# Fitting a nanobody to a plasmid stabilisation protein

The site on this plasmid stabilisation system protein from Eubacteriales poses a mixed chemical problem. Hydrophobic side chains on its helices and a neighbouring strand lie among basic and acidic residues, so a binder has to cover greasy surface while accommodating charges of both signs. Every structure and outcome here is a computational prediction, with nothing measured.

Target sequence: MAYKLKISEEARLQLKEIIEYMTLKLRNSKAATDFLNTLEKKYDQLCLNPEMYEYTNDMRLRSLGYRRMPVDNYIVLYLVDKDKTEIQIDGIFYSKYNYRNDR

Starting nanobody (VHH): EVQLVESGGGLVQAGESLRLSCAASGSEGFSFLVGWYRQPPGKQREGVAAIFDEIFPYYAESVKGRFAISKANAKNTVYLQMNSLRPEDTAVYYCKVHSEFGMYWGQGTQVTVSS

Predicted complex (target, then binder):
Amino acid sequence: MAYKLKISEEARLQLKEIIEYMTLKLRNSKAATDFLNTLEKKYDQLCLNPEMYEYTNDMRLRSLGYRRMPVDNYIVLYLVDKDKTEIQIDGIFYSKYNYRNDR
Amino acid sequence: EVQLVESGGGLVQAGESLRLSCAASGSEGFSFLVGWYRQPPGKQREGVAAIFDEIFPYYAESVKGRFAISKANAKNTVYLQMNSLRPEDTAVYYCKVHSEFGMYWGQGTQVTVSS
Repeated sequence: MAYKLKISEEARLQLKEIIEYMTLKLRNSKAATDFLNTLEKKYDQLCLNPEMYEYTNDMRLRSLGYRRMPVDNYIVLYLVDKDKTEIQIDGIFYSKYNYRNDR
Repeated sequence: EVQLVESGGGLVQAGESLRLSCAASGSEGFSFLVGWYRQPPGKQREGVAAIFDEIFPYYAESVKGRFAISKANAKNTVYLQMNSLRPEDTAVYYCKVHSEFGMYWGQGTQVTVSS
């Protein structure tokens, strides 16, 4: 049974800002399309294998159980609740170097 | 929980049009990504069209210019207008919705385009 993926309001708004940046400021609809397609594929894979990505390097967030999923130049922070079979997406942040600890 | 019901599929001849509908019901939170996927015979499911947060519609290259996605928020319904249909558009078409309560798939509707 695949996990249920829940997306916080904050993560939704962060994604909206990212897409608006790509489409409105950069005038690059192809980049926005590619990013959304990649994100959707990774969310599908995550629901089938929730623990496939590493814990975040930030010690406080790691102690709370946060994992990080890279998507292009961004990092998605999420929690896995095995008892509820749920994934909670709590943030999407720009990562300049793809190795950067988002806290 | 959200229930998704697709309709509007069928058998048509090449060059004709169909309009697919996906109605959402139940305890739906506001949907911020809704789209159509299709699975051609013997192939993997592929994206067709989607609307991100009512601000950004996007399409697969193979359907751009022929298909149009739209949303009727008052009815919690998403439409896929499919014009100039080709035999390669033959597939089971699925609605997919992201809401704050999760990701949901419809059960699919068959579209068959004969030459």

Numbering is sequential along each chain, with no antibody scheme. Edits are always to the binder, and each trial is compared with the current lead, initially the starting design.

## The CDR3 edge and the CDR2 face

Trial 1, F101L in CDR3, scores level with the current lead and is not kept. Phenylalanine and leucine both only graze target Lys4 and Lys6, so the ring appears to contribute little.

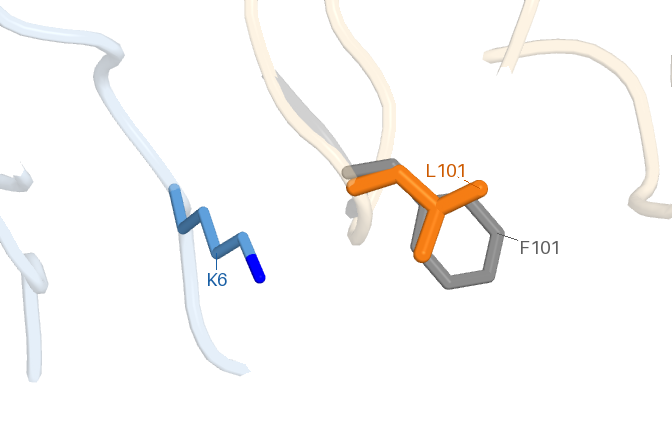
F101L beside target Lys6; in the close-ups, old side chains are gray, new ones orange and target residues blue. Here and below, any dashes link polar atoms that lie close in one sampled model; a bond that most other predictions lack is treated as absent in the text.

Trial 2, F52Y/F56H in CDR2, scores below the current lead. Binder Phe52 normally rests against target Leu15, Lys16, Ile19 and Leu36, while binder Phe56 covers target Ile19, Thr23, Ser29, Ala32, Thr33 and Leu36. The variant cannot be placed reliably. Both edits bring polar groups to a largely hydrophobic surface, a plausible cost, though their shares cannot be separated.

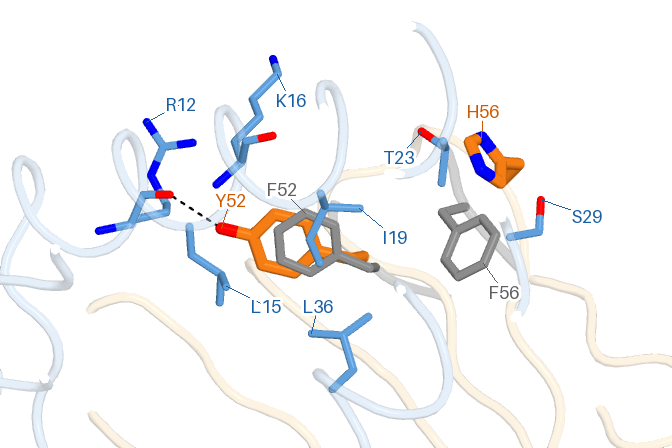
F52Y/F56H with target Leu15, Lys16, Ile19, Thr23 and Leu36.

In trial 3, Y58S, the predicted effect is strongly negative. Binder Tyr58 lies across target Thr33 and Leu36, and with serine the docking becomes uncertain. Serine is probably too small to cover that part of the helix.

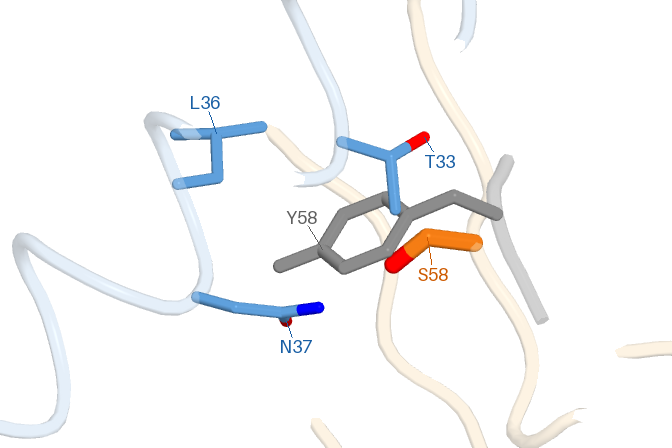
Y58S near target Thr33, Leu36 and Asn37.

Trial 4, I55H/H98E, scores below the current lead. Binder Ile55 leans on target Lys16 and Glu20, whereas histidine makes no lasting contact. In CDR3, His98 hydrogen-bonds to target Glu40, and its replacement puts one carboxylate beside another. Lost packing and charge repulsion could both contribute.

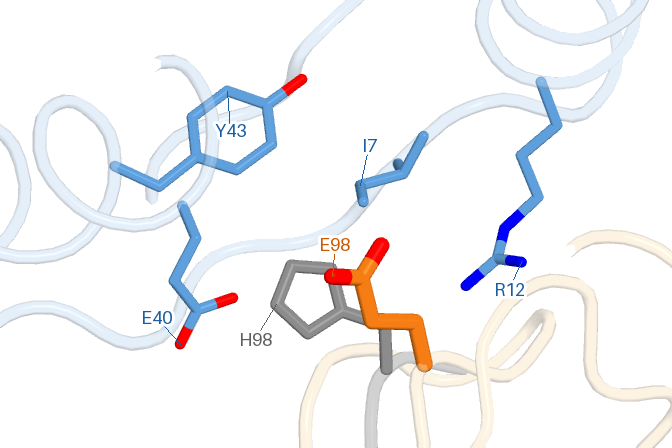
H98E with target Ile7, Arg12, Glu40 and Tyr43.

For trial 5, F32M/Y58F, the predicted effect is negative. In CDR1, Phe32 contacts target Ile7 and Arg12, but methionine keeps only Arg12, and binder Asp53 loses its salt bridge to that arginine. Binder Phe58 retains the contacts with target Thr33 and Leu36. The visible losses suggest position 32, although a role for the missing hydroxyl remains possible.

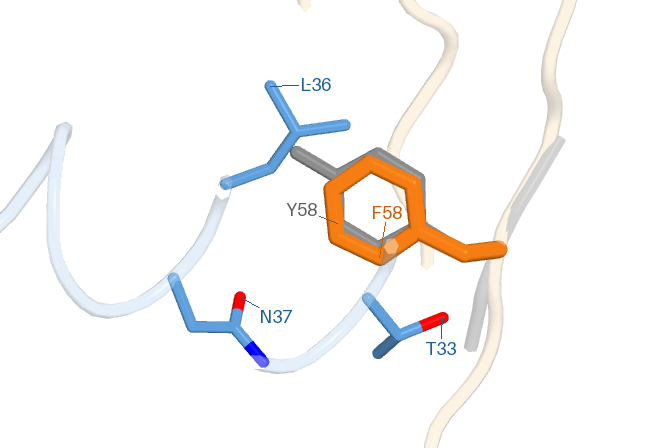
Y58F beside target Thr33, Leu36 and Asn37.

Trial 6, F32Y/F52Y/F56Y, scores far below the current lead. Three phenylalanines that cover target Ile7, Leu15, Ile19 and Leu36 each gain a hydroxyl, and no dependable binding mode emerges. Burying hydroxyls without hydrogen-bond partners is costly, which may be the problem.

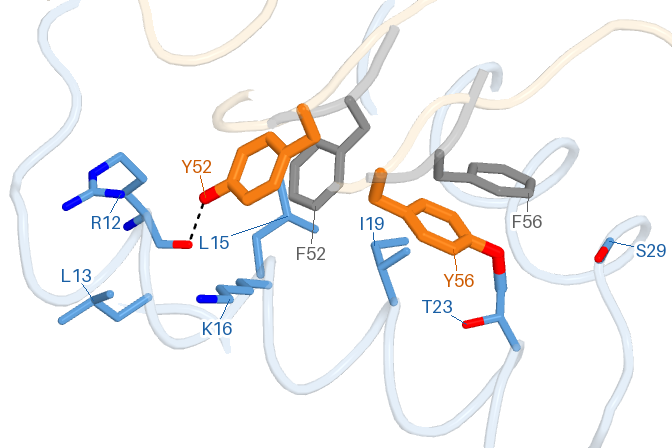
F52Y and F56Y with target Arg12, Leu15, Lys16, Ile19 and Thr23.

Trial 7, F52Y/F56Y, also scores far below it, again with uncertain placement. The two CDR2 tyrosines are thus enough to disrupt the modelled complex, and the previous trial says little about F32Y. None of these variants is kept.

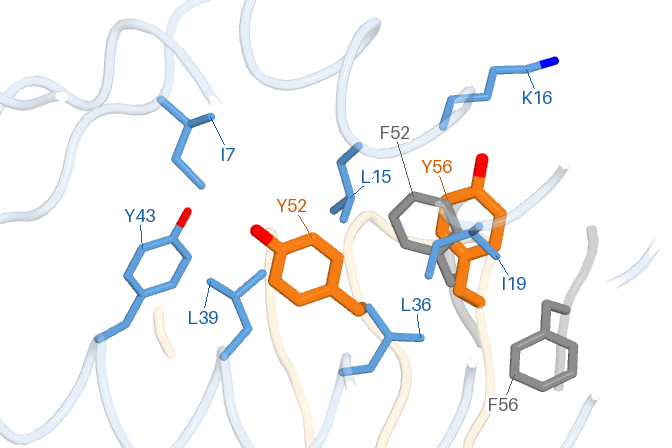
F52Y/F56Y with target Leu15, Lys16, Ile19 and Leu36.

## The hydrophobic surface and its charged rim

Trial 8, F32W, scores above the current lead and replaces it. Tryptophan keeps the contacts with target Ile7 and Arg12 and extends to target Leu15, Leu39 and Tyr43. This single edit suggests that the larger ring fills space that phenylalanine leaves open.

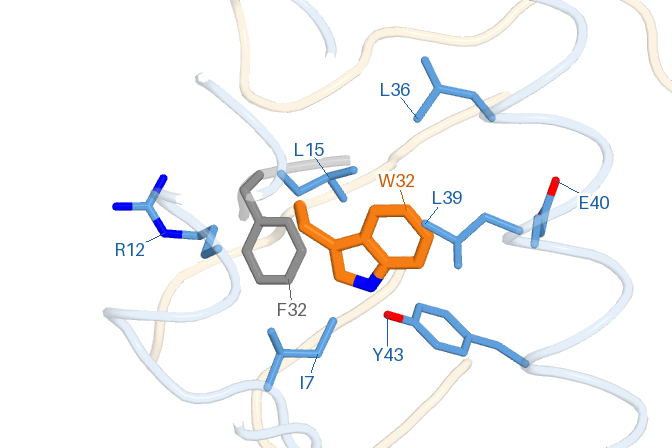
F32W among target Ile7, Arg12, Leu15, Leu39 and Tyr43.

The predicted effect of trial 9, F52M/F56Y, is strongly negative. The phenylalanines covering target Leu15, Ile19 and Leu36 give way to a flexible chain and a more polar ring, and the model finds no convincing arrangement. Every variant containing F56Y fares badly, but each also alters position 52, so neither site can be singled out.

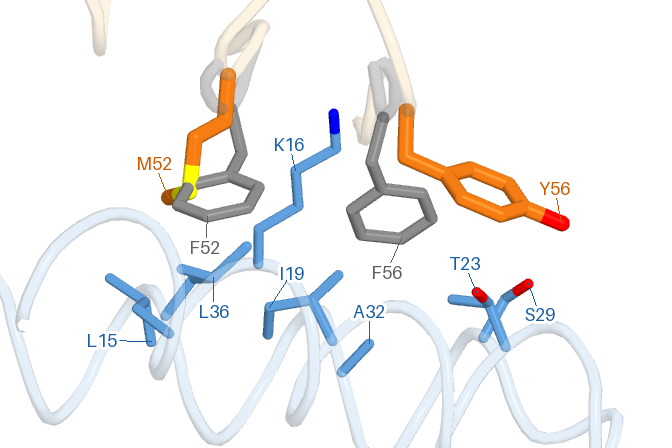
F52M/F56Y laid onto the earlier design's pose, with target Leu15, Ile19, Thr23 and Leu36.

Trial 10, F30Y/H98Y, has a positive predicted effect, and both edits are carried forward. In CDR1, Phe30 has no persistent partner, while Tyr30 reaches target Arg12. Binder His98 by now only brushes target Glu40, whereas Tyr98 lies against it and hydrogen-bonds to target Asp44. These gains apparently outweigh the lost contacts of binder Trp32 with target Leu39 and binder Leu33 with target Glu40.

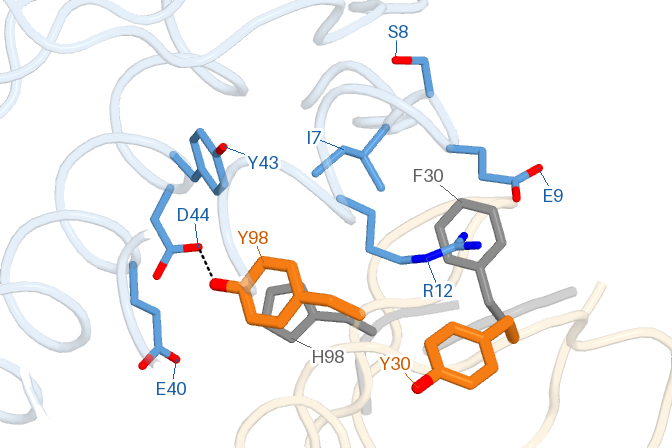
F30Y/H98Y with target Arg12, Glu40, Tyr43 and Asp44.

Trial 11, W32R/F101W, scores far below the current lead. Binder Trp32 sits against target Ile7, Arg12, Leu15 and Tyr43, while binder Phe101 merely skims the target strand. The variant has no trustworthy placement. An arginine facing hydrophobic residues and another arginine is the likelier cause, but the added bulk at 101 is not tested separately.

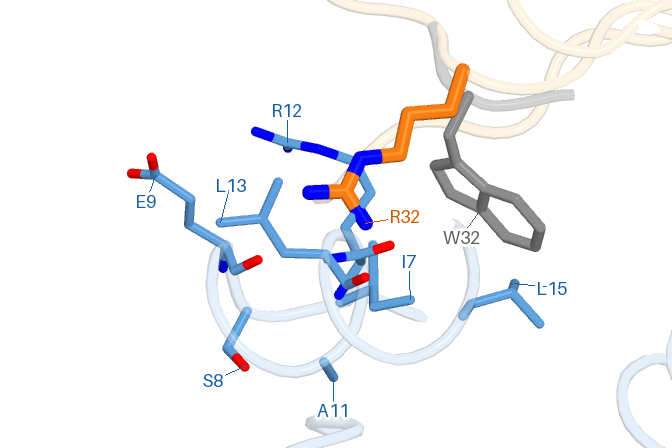
W32R laid onto the earlier design's pose, near target Ile7, Arg12 and Leu15.

With W32S/Y98R in trial 12, the predicted effect is strongly negative. Serine retains just a faint contact with target Ile7. Binder Arg98 forms a salt bridge with target Glu40 and touches Ile7 and Tyr43, but the bond to Asp44 goes. Binder Tyr37 also loses target Glu40, and binder Asp53 its salt bridge to target Lys16. The new charge pair seems unable to make up for these losses.

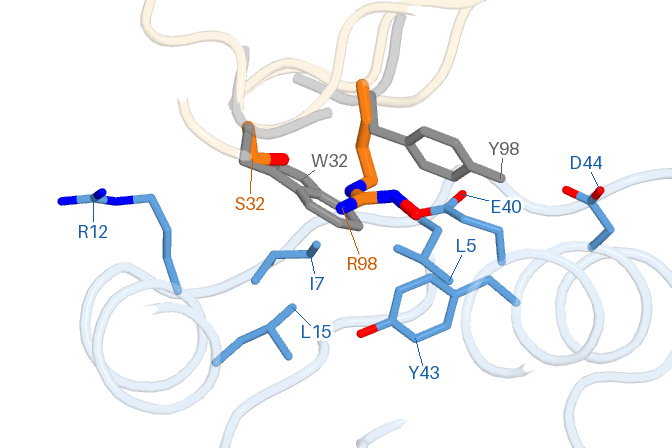
W32S/Y98R with target Ile7, Arg12, Leu15, Glu40 and Tyr43.

Trial 13, Y30A/Y98R, scores below the current lead. Alanine gives up target Arg12, and binder Arg98 again trades the bond to target Asp44 for a salt bridge with Glu40. Binder Trp32 loses target Leu15 and Tyr43. The drop is milder than in trial 12, consistent with tryptophan being worth keeping.

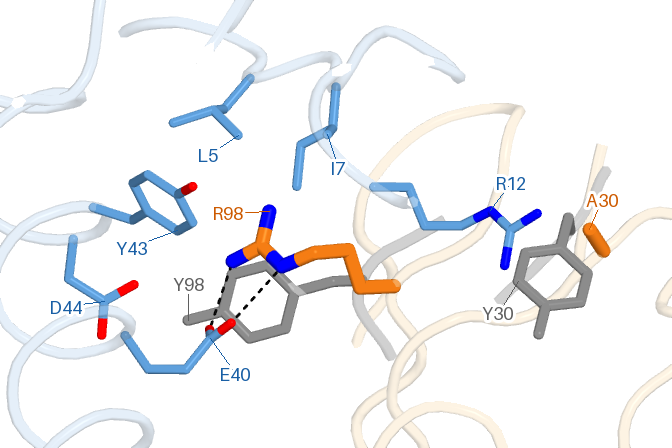
Y30A/Y98R with target Arg12, Glu40, Tyr43 and Asp44.

Trial 14, Y30V/Y98N/F101L, scores above the current lead and takes its place. Valine still touches target Arg12, asparagine only grazes target Glu40, and leucine stays marginal on the strand. The edited side chains therefore do not explain the gain. It may come from binder Glu100, which now makes a backbone hydrogen bond with target Ile7 and contacts Arg12, even as binder Ile55 and Phe56 lose target Lys16 and Ile19, respectively.

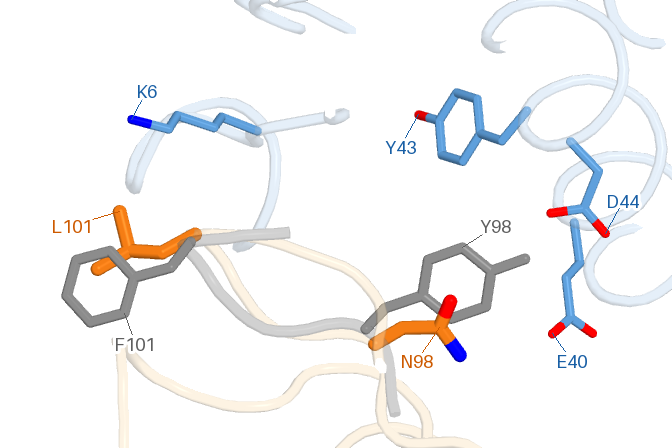
Y98N and F101L with target Lys6, Glu40, Tyr43 and Asp44.

## Facing target Glu40

Trial 15, L33Y in CDR1, has a strongly negative predicted effect. Leucine hardly reaches target Glu40, while tyrosine rests against it. Binder Asn98 gains a hydrogen bond to Glu40, binder Met103 one to the target Leu5 backbone, and binder Asp53 a salt bridge to target Arg12. However, binder Val30 loses Arg12, and binder Trp32 loses target Leu15 and Tyr43. This exchange does not clearly account for so large a drop.

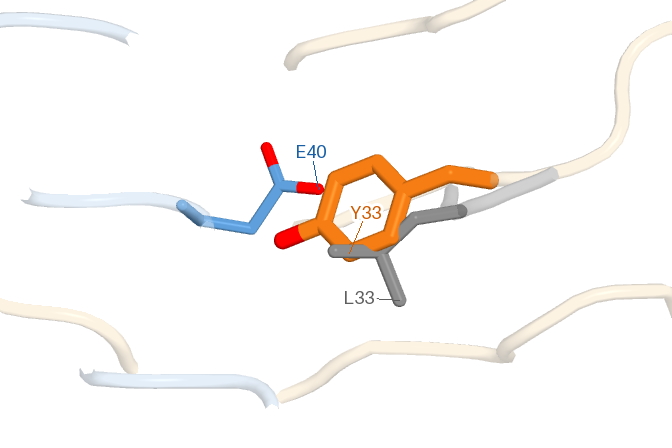
L33Y beside target Glu40.

Trial 16, L33F, scores below the current lead, though less severely. This ring also meets target Glu40, with the same losses at binder Val30 and Trp32. Binder Asp53, Ile55 and Phe56 regain target Arg12, Lys16 and Ile19, respectively. Neither aromatic helps as a lone edit.

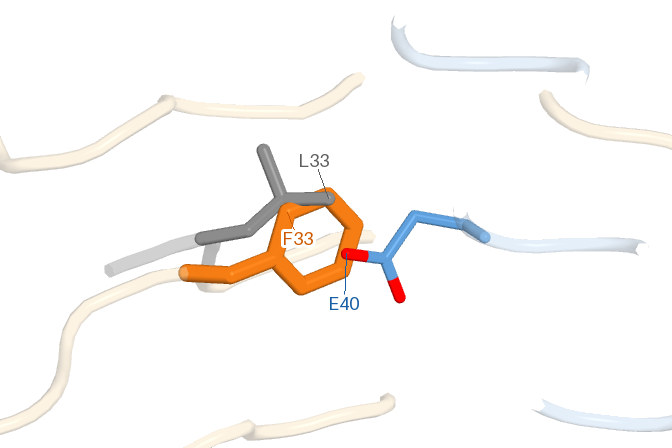
L33F beside target Glu40.

In trial 17, L33Y/N98H, the predicted effect is positive, and the pair becomes the current lead. Binder Tyr33 again meets target Glu40. Where asparagine was marginal, His98 hydrogen-bonds to Glu40 and also contacts target Ile7 and Tyr43. The gains and losses elsewhere match trial 16, so those losses alone cannot explain the earlier drops.

Only N98H separates this variant from trial 15, so histidine makes the difference when Tyr33 is present. Its ring may cover surface that binder Trp32 leaves open. Whether Tyr33 itself helps is unresolved, since N98H is not tried alone.

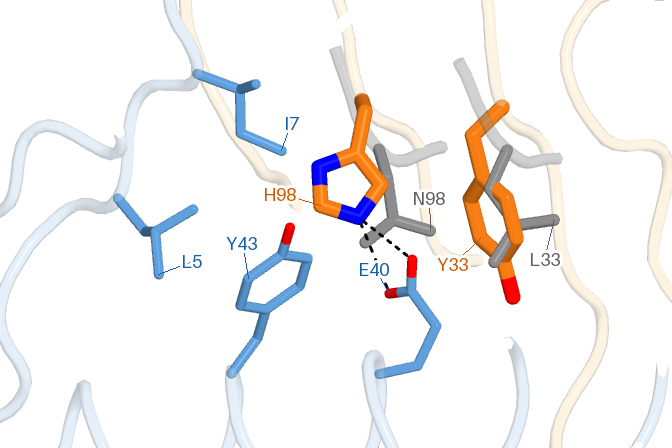
L33Y/N98H with target Leu5, Ile7, Glu40 and Tyr43.

## The CDR2 tip

Trial 18, F56L, scores below the current lead and is dropped. Phenylalanine lies firmly against target Ile19, Thr23, Ser29, Ala32 and Leu36, while leucine touches them only lightly. Hydrophobicity alone seems insufficient for a patch this broad.

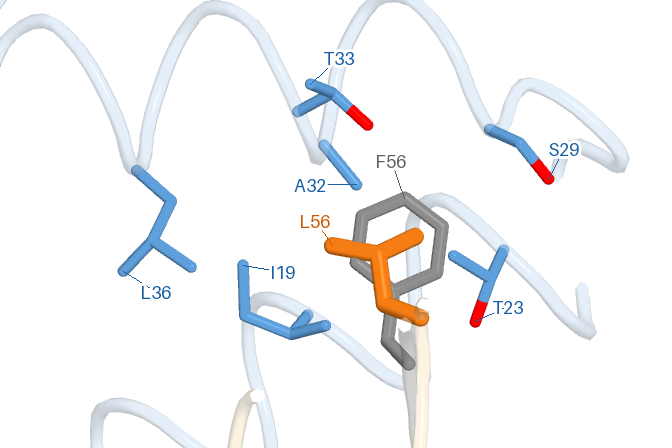
F56L with target Ile19, Thr23, Ser29, Ala32 and Leu36.

## The whole interface

The best design is that of trial 17, which scores far above the start and has a confidently predicted interface. Its net edits are F30V/F32W/L33Y/F101L, with position 98 back at histidine.

Final sequence: EVQLVESGGGLVQAGESLRLSCAASGSEGVSWYVGWYRQPPGKQREGVAAIFDEIFPYYAESVKGRFAISKANAKNTVYLQMNSLRPEDTAVYYCKVHSELGMYWGQGTQVTVSS

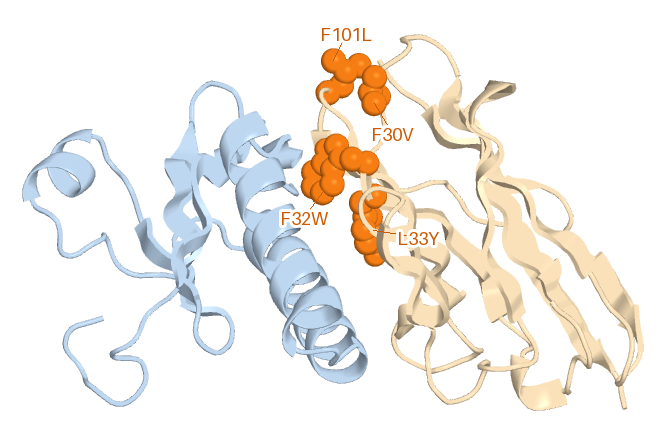
The final complex, with the target pale blue, the binder pale orange and side chains that differ from the start as orange spheres.

The predictions favor an aromatic core: binder Phe52 and Phe56 over the target's Leu15, Ile19 and Leu36 surface, a ring at binder 58 over target Thr33 and Leu36, and binder Trp32 against target Ile7 and Arg12. Beside target Glu40, they favor binder Tyr33 only in company with His98, which supplies both a hydrogen bond and a ring.

Around this core, the modelled interface pairs binder Asp53 with target Arg12, and binder Lys96 with target Glu40 and Asp44, though neither is tested by an edit. Binder Ile55 contacts target Lys16 and Glu20. Binder Leu101, Met103 and Tyr104 hydrogen-bond to the target strand at Lys4 and Leu5, and framework Trp105 meets target Asp44. Position 101 accepts leucine or phenylalanine.

The predictions argue against making binder 52 and 56 more polar together, shrinking 56 or 58, and adding a ring at 33 while 98 is asparagine. From combined edits, they also caution against small or charged residues at 32 and either charge at 98.